# Interface edits in a minibinder against a Leeia DUF1801 protein

The target is a DUF1801 domain-containing protein from Leeia.

Target sequence: MITPPSAAVLDWLARWPEPCATLLLQLRVQLLDAQPLQERLNLGWQGLAFHHATAGYVCGLFPQRDGAVHLLFEHGVELHDPQQRLLGDGKRCRHLRFETTDDVAGDELLGWLAEAVAIGQARKRR

Starting binder sequence: SIATEFGVQRMRLILESHGLKDEPEFKDAYLAILNAYKAKGGKATDEENAQFLAQLAELEKRVLAEYARRQ

The predicted pose of the binder on its target:
């Protein structure tokens, strides 16, 4: 069983629209179940950041006022994405937009997450 | 009040994240608070809002105690 979020995370989520708060908790469970991540609330970013012991900052969940949640990968441009399904036009980060948990196939999400961890680990070894 | 509205949403998230949202004891207690608040039609007094927040705080204690017991 995944440990419930801290009081600070719950207080923060209570200020967001119900659809994205619920969706964020569901995605949080998927991420924490898949990789050994430590969640850190970042009020400046208005997001829940996920760090890995040997990879550093890997990804974050960012609730949106329209009810969606963005999953941002810190080094998203390095992820294998031949069909260009990752969103964003920056030089480093890419994200996925979720309106439901089904917007990205679970295996595909877990594959990108594992790759993001590996990229972070490789960058820390440099 | 805005504080009570945040408190009600926070409690729903607590129940969901602790796996208790469908448990009758907790579901019924939550809905009793929510429905009593809704019955005020946005016109709850400061004293009534304080009472709702106190009820939410007590329900949270029960949730945390039950979650701890199941661990």
């Amino acid at each position: 069983m995944i440990t419930p979020p801290s009081a600070a995370v719950l207080d923060w989520l209570a200020r967001w629209p119900e659809p994205c708060a619920t969706l964020l908790l569901q995605l949080r469970v998927q991420l924490l179940d898949a990789q050994p991540l430590q969640e850190r609330l970042n009020l400046g970013w208005q997001g829940l950041a996920f760090h890995h012991a040997t990879a550093g900052y890997v990804c974050g969940l960012f609730p949106q006022r329209d009810g969606a949640v963005h999953l941002l990968f810190e080094h998203g441009v390095e992820l294998h994405d031949p069909q260009q399904r990752l969103l964003g036009d920056g030089k480093r980060c890419r994200h996925l937009r979720f309106e439901t948990t089904d917007d990205v196939a679970g295996d595909e999400l877990l594959g990108w997450l594992a790759e993001a961890v590996a990229i972070g680990q490789a960058r820390k070894r440099r | 009040s805005i504080a009570t509205e945040f408190g009600v949403q926070r409690m729903r998230l607590i129940l969901e994240s602790h796996g208790l949202k469908d448990e009758p004891e907790f579901k019924d207690a939550y809905l009793a608070i929510l429905n009593a608040y809704k019955a005020k039609g946005g016109k709850a007094t400061d004293e009534e809002n304080a009472q709702f927040l106190a009820q939410l705080a007590e329900l949270e204690k029960r949730v945390l105690a039950e979650y701890a017991r199941r661990q």

All structures and outcomes here come from a model's predictions rather than from laboratory measurements.

## H18F

Binder His18, in helix 1, rests against Pro4 in the target's N-terminal loop. With phenylalanine in its place, the mutant is expected to be a much weaker binder. The model cannot place it confidently, which suggests that the smaller, polar ring of histidine offers something a purely hydrophobic ring does not.

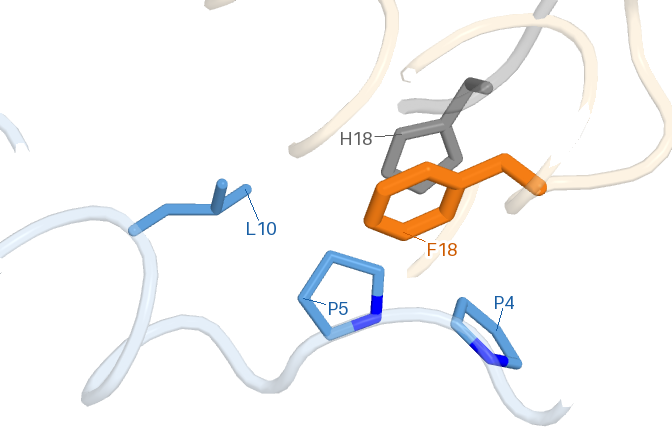
H18F near target Pro4, Pro5 and Leu10, with the old side chain in gray, the new one in orange and target residues in blue. The close-ups each come from a single predicted structure, whose polar contacts are dashed; the description keeps to bonds found in a majority of the models.

## Q51A

Gln51, in binder helix 3, has no consistent contact with the target. Shortening it to alanine leaves the prediction essentially unchanged, and the starting sequence remains the working design. Ala51 also stays clear of the interface.

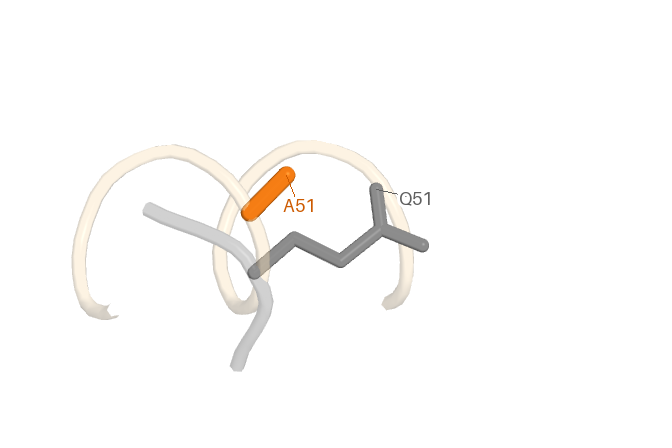
Q51A, with no target residue near enough to draw.

## A3E

This edit adds a negative charge near the start of binder helix 1, where Ala3 makes no lasting target contact. The mutant comes out ahead in the prediction and becomes the working design. Glu3 has no steady partner either, although binder Gln9 now lies against target Glu18. Glutamate often stabilizes the first turn of a helix, but the contacts do not establish the cause.

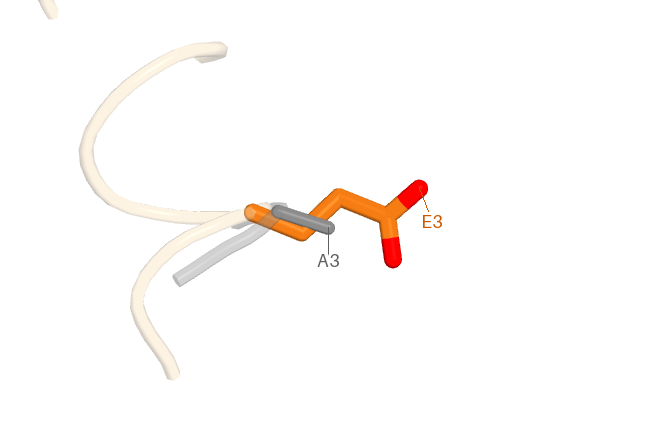
A3E, with no target residue in drawing range.

## L13A

Binder Leu13, in helix 1, sits against a hydrophobic patch formed by target Leu13, Ala21 and Leu25. An alanine here makes the design far less likely to bind, by the model. No reliable binding arrangement emerges, probably because a methyl group leaves the patch unfilled.

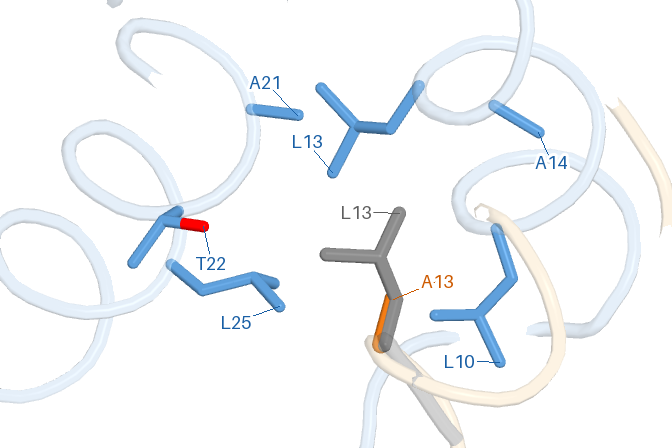
L13A overlaid on the working design's pose, among target Leu10, Leu13, Ala21 and Leu25.

## L13W

The same binder leucine, which covers target Leu13, Ala21 and Leu25, is enlarged to tryptophan. This mutant falls far behind in the prediction, and its position on the target is uncertain. Together with the alanine result, this suggests a site that is selective for size and shape, with too little room for an indole ring.

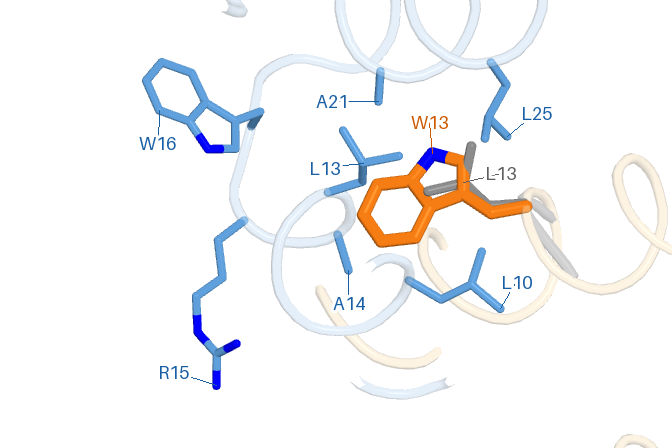
L13W overlaid on the working design's pose, near target Leu13, Ala14, Trp16, Ala21 and Leu25.

## S17G

Ser17, late in binder helix 1, contacts target Pro5. Changing it to glycine is expected to give a much weaker binder. Gly17 only grazes target Pro4, Pro5 and Leu25. The loss of the side chain and glycine's tendency to loosen helices may both contribute.

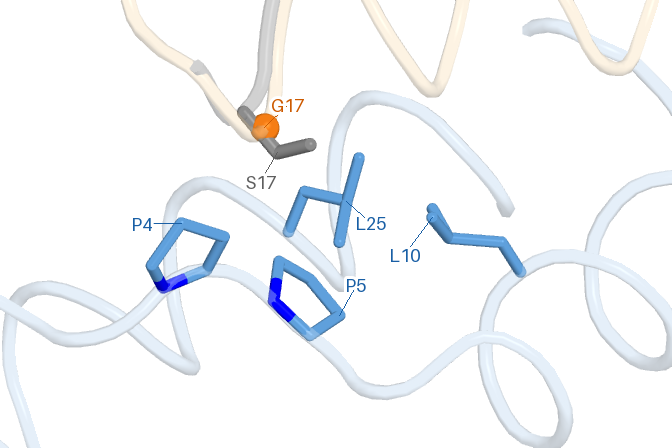
S17G beside target Pro4, Pro5, Leu10 and Leu25.

## R10K

Binder Arg10, in helix 1, forms a salt bridge with target Asp11 and lies against target Ala14. The lysine mutant keeps the positive charge, yet by the model it is far less likely to bind. It has no well-defined placement. Charge alone appears insufficient, and arginine's longer reach and flat, hydrogen-bonding guanidinium group may be what suits the aspartate.

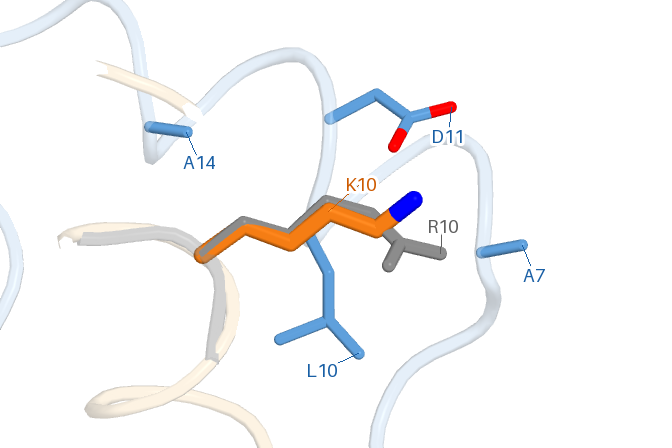
R10K overlaid on the working design's pose, facing target Ala7, Leu10, Asp11 and Ala14.

## R12Y

Arg12 of binder helix 1 lies along target Glu18, forms a salt bridge with it and hydrogen-bonds to target Thr22. With tyrosine here, the design comes out far behind in the prediction. Tyr12 still touches Glu18 but makes neither polar interaction, so the arginine's value probably lies in its charged end.

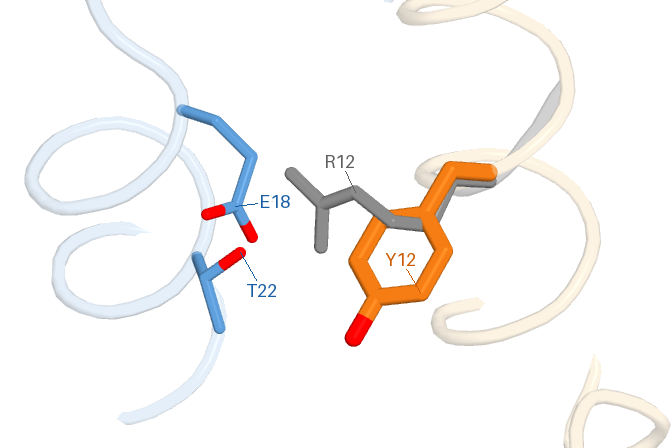
R12Y next to target Glu18 and Thr22.

## F6Y + R10S + E16P

All these edits fall in binder helix 1. Phe6 leans on target Arg15, Arg10 engages target Asp11 and Ala14, and Glu16 only brushes target Thr22 and Gln26. The mutant is expected to be a far weaker binder, and the model finds no convincing complex. Serine cannot form the salt bridge and proline tends to break helices, but the effects cannot be separated, and the tyrosine cannot be judged.

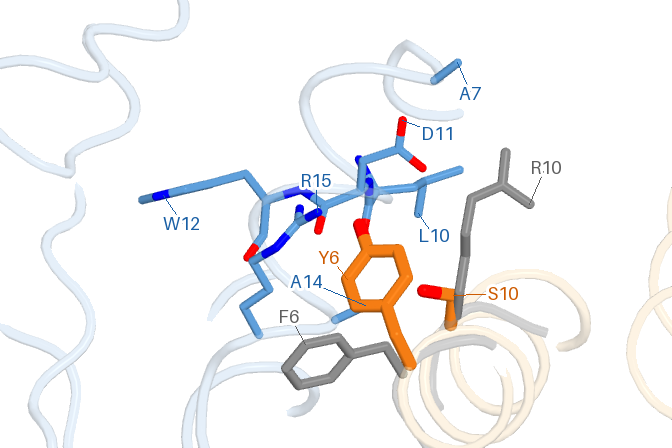
F6Y and R10S overlaid on the working design's pose, near target Leu10, Asp11, Ala14 and Arg15.

## F6W

Here binder Phe6, which rests on target Arg15, changes alone to tryptophan. The mutant is more likely to bind, by the model, and the edit joins A3E in the working design. Trp6 keeps the Arg15 contact, and its broader ring may cover more of that side chain. Binder Gln9 loses its contact with target Glu18, which therefore seems dispensable.

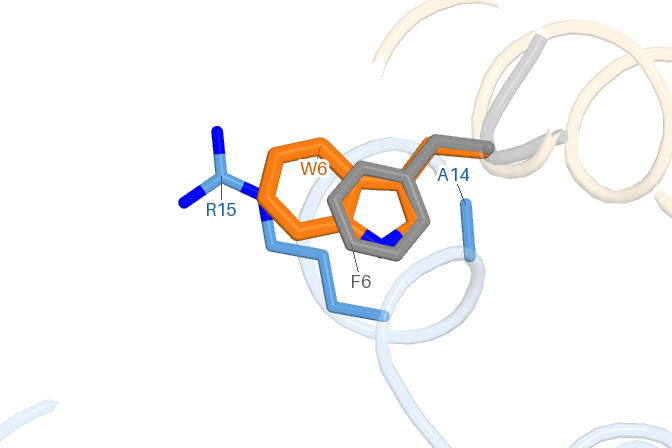
F6W alongside target Ala14 and Arg15.

## Q9K + R12Y + G19F

Binder Gln9, in helix 1, touches target Ala14 and hydrogen-bonds to the backbone of target Ala14 and Trp16. Binder Arg12 holds target Glu18 and Thr22, while Gly19, in the loop after helix 1, just reaches target Met1. In the prediction, the combined mutant lands far behind.

Lys9 keeps the glutamine's contacts and adds target Glu18, and Phe19 meets target Met1 and Val29. Binder Glu16 and Tyr67 gain contacts with target Leu25 and Met1, respectively, while binder Arg10 leaves target Ala14. Tyr12 again lacks the salt bridge and hydrogen bond. R12Y is very costly alone and could account for the result, so the other edits remain unresolved.

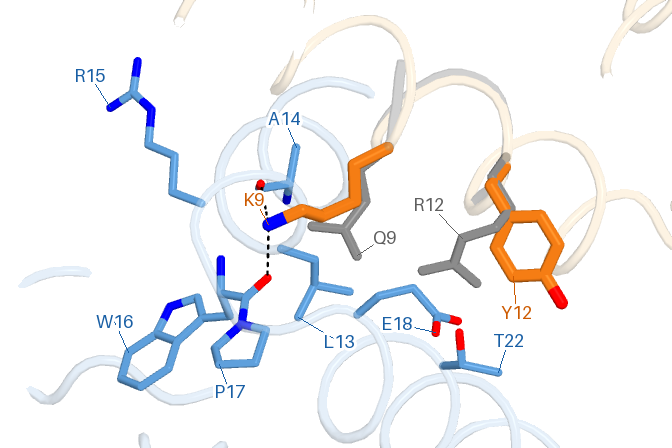
Q9K and R12Y near target Ala14, Trp16, Glu18 and Thr22.

## Y67K

Tyr67 reaches from binder helix 3 to target Pro4. Replacing it with lysine is expected to make a much weaker binder, and no dependable complex is predicted. Aromatic rings stack well against proline, and a flexible, charged chain probably cannot supply the same surface.

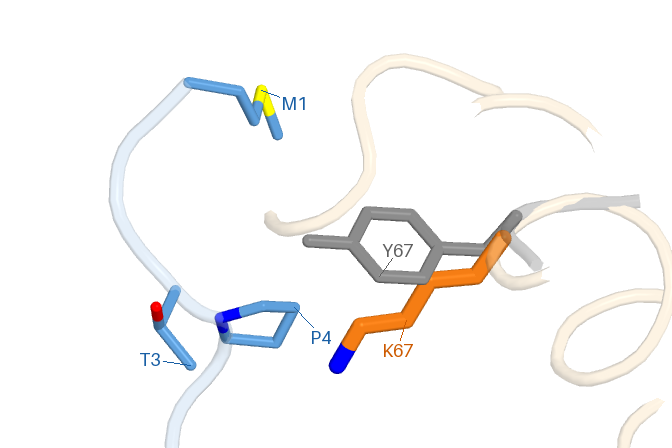
Y67K overlaid on the working design's pose, by target Met1, Thr3 and Pro4.

## D28N

This edit removes the charge from Asp28, a residue of binder helix 2 with no regular target contact. The mutant comes out about level in the prediction and is not retained. Asn28 likewise finds no partner on the target.

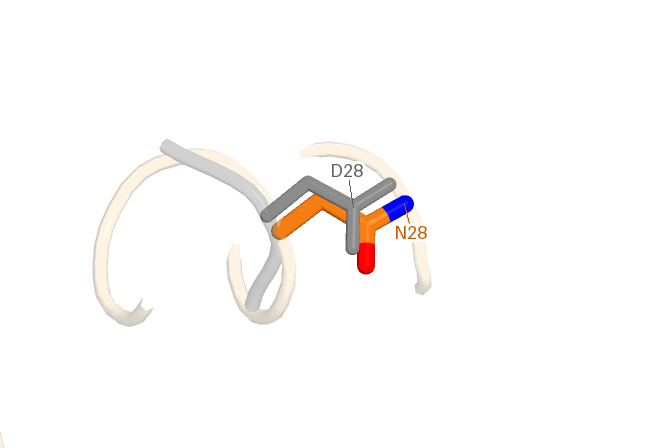
D28N, with no target residue close enough to show.

## R10A + I14K + S17G

In binder helix 1, Arg10 lies across target Leu10, Asp11 and Ala14 and pairs with the aspartate. Binder Ile14 lightly touches target Leu10, and Ser17 meets target Pro5. With all these replaced, the design is far less likely to bind, by the model, and has no settled placement. S17G is damaging alone and Ala10 cannot make the salt bridge, so little can be inferred about Lys14.

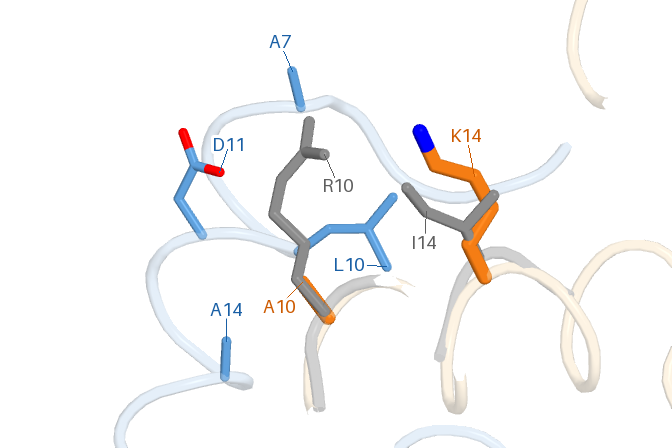
R10A and I14K overlaid on the working design's pose, facing target Ala7, Leu10, Asp11 and Ala14.

## R10H

Histidine replaces binder Arg10, the salt-bridge partner of target Asp11 and a neighbor of target Leu10 and Ala14. A much weaker binder is expected. His10 still touches Leu10 and Asp11 but loses the salt bridge and Ala14. Binder Leu13 shifts from target Leu25 toward Ala14, and binder Gln9 regains target Glu18. Histidine is short and mostly uncharged, and this result, like that for lysine, points to a need for both reach and charge.

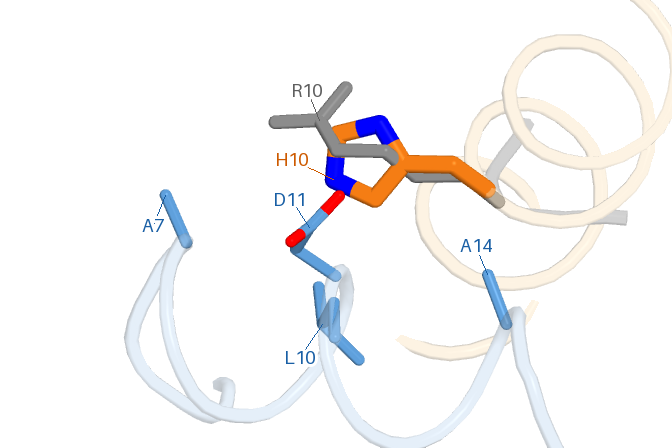
R10H opposite target Ala7, Leu10, Asp11 and Ala14.

## S17A

This edit removes only the hydroxyl of binder Ser17, the residue against target Pro5. The mutant comes out behind in the prediction, though less severely than the glycine mutant. Ala17 preserves the Pro5 contact, which may explain the difference. The hydroxyl seems to help, but no hydrogen bond to the target accounts for it.

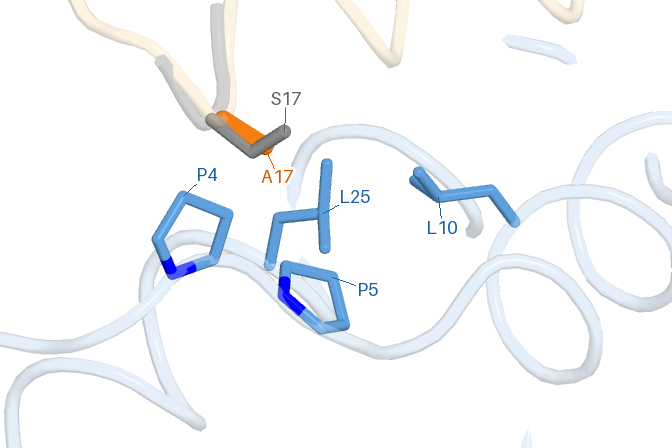
S17A beside target Pro4, Pro5, Leu10 and Leu25.

## L64E

Leu64, in binder helix 3, has no stable contact with the target. By the model, the glutamate mutant is about as likely to bind as the working design, which stays unchanged. Glu64 remains outside the interface, and a new contact between binder Ser17 and target Pro4 brings no evident benefit.

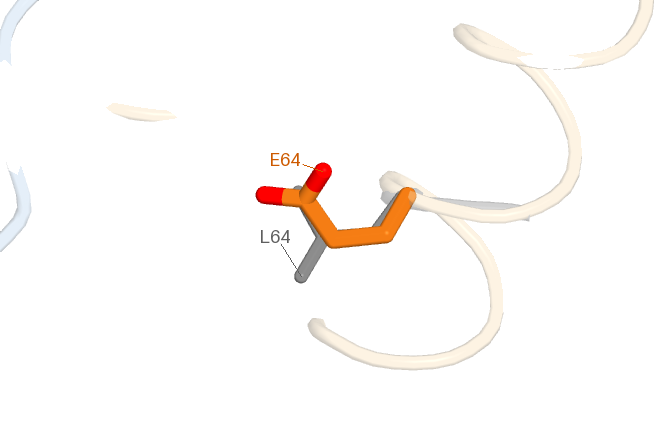
L64E, with no target residue nearby to draw.

## Q9I + E16S + S17F

In binder helix 1, Gln9 hydrogen-bonds to the backbone of target Ala14 and Trp16, Glu16 skims target Thr22 and Gln26, and Ser17 adjoins target Pro5. Changing them together puts the mutant far behind in the prediction, without a credible bound arrangement. The isoleucine side chain cannot hydrogen-bond, and phenylalanine may crowd the target's prolines, but no edit can be singled out.

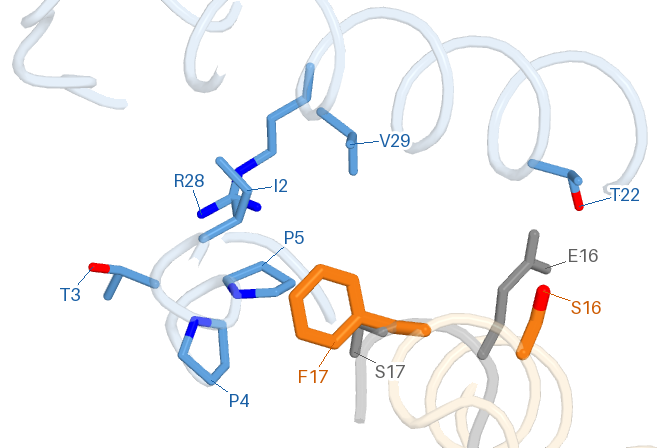
S17F and E16S near target Pro4, Pro5, Thr22 and Val29.

## W6V + I14L + D28N

In binder helix 1, Trp6 rests on target Arg15 and Ile14 makes marginal contact with target Leu10. Asp28, in helix 2, has no steady target partner. The mutant is expected to be a stronger binder, and all its edits are carried forward.

Val6 contacts target Ala14 as well as Arg15, so an aromatic ring is apparently not required there. Leu14 settles against target Leu10, while Asn28 stays off the interface. Because D28N is neutral alone, closer hydrophobic packing in helix 1 is a plausible cause, but neither edit there is tested separately.

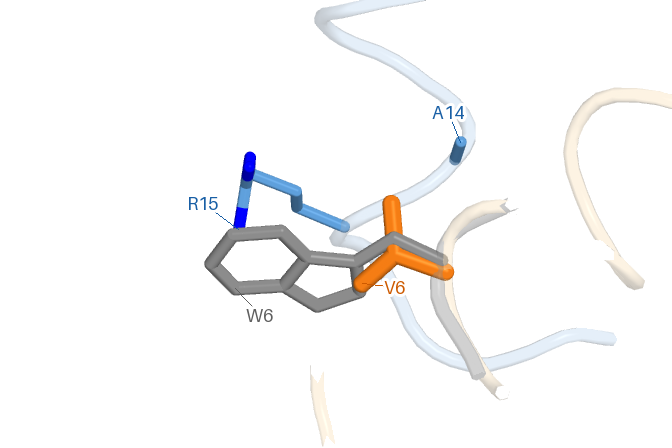
W6V alongside target Ala14 and Arg15.

## Final design: A3E + F6V + I14L + D28N

This last mutant is the best overall. It comes out far ahead of the starting design in the prediction, and its interface is modelled with confidence. In this complex, binder Glu3 also forms a salt bridge with target Arg15.

Final binder sequence: SIETEVGVQRMRLLLESHGLKDEPEFKNAYLAILNAYKAKGGKATDEENAQFLAQLAELEKRVLAEYARRQ

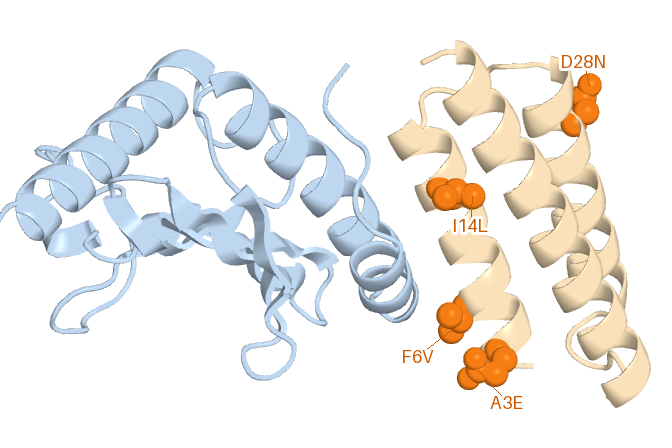
The final complex, with the target in pale blue, the binder in pale orange and the side chains that differ from the start as orange spheres.

## What the target wants from a binder

The predictions favor an interface carried by binder helix 1, with a medium-sized hydrophobic center. Leucine at binder position 13 suits the patch of target Leu13, Ala21 and Leu25, whereas alanine and tryptophan do not. Around it, the model prefers arginine at position 10 for target Asp11 and arginine at position 12 for target Glu18 and Thr22. Binder Gln9 adds hydrogen bonds to the target backbone, although its importance is not tested alone.

At the target's N-terminal loop, the predictions favor a small serine at binder position 17 against Pro5, and the rings of binder His18 and Tyr67 against Pro4. Binder position 6 accepts different hydrophobic side chains against target Arg15, and glutamate at position 3 can pair with the same arginine. Leucine at position 14 fits against target Leu10, with support only from a combined mutant.

The changes to avoid, by the model, are replacing either of these binder arginines (even with lysine at position 10), resizing binder Leu13, trimming Ser17, and putting phenylalanine at position 18 or lysine at 67. Single edits at binder positions 28, 51 and 64, outside the interface, make little predicted difference.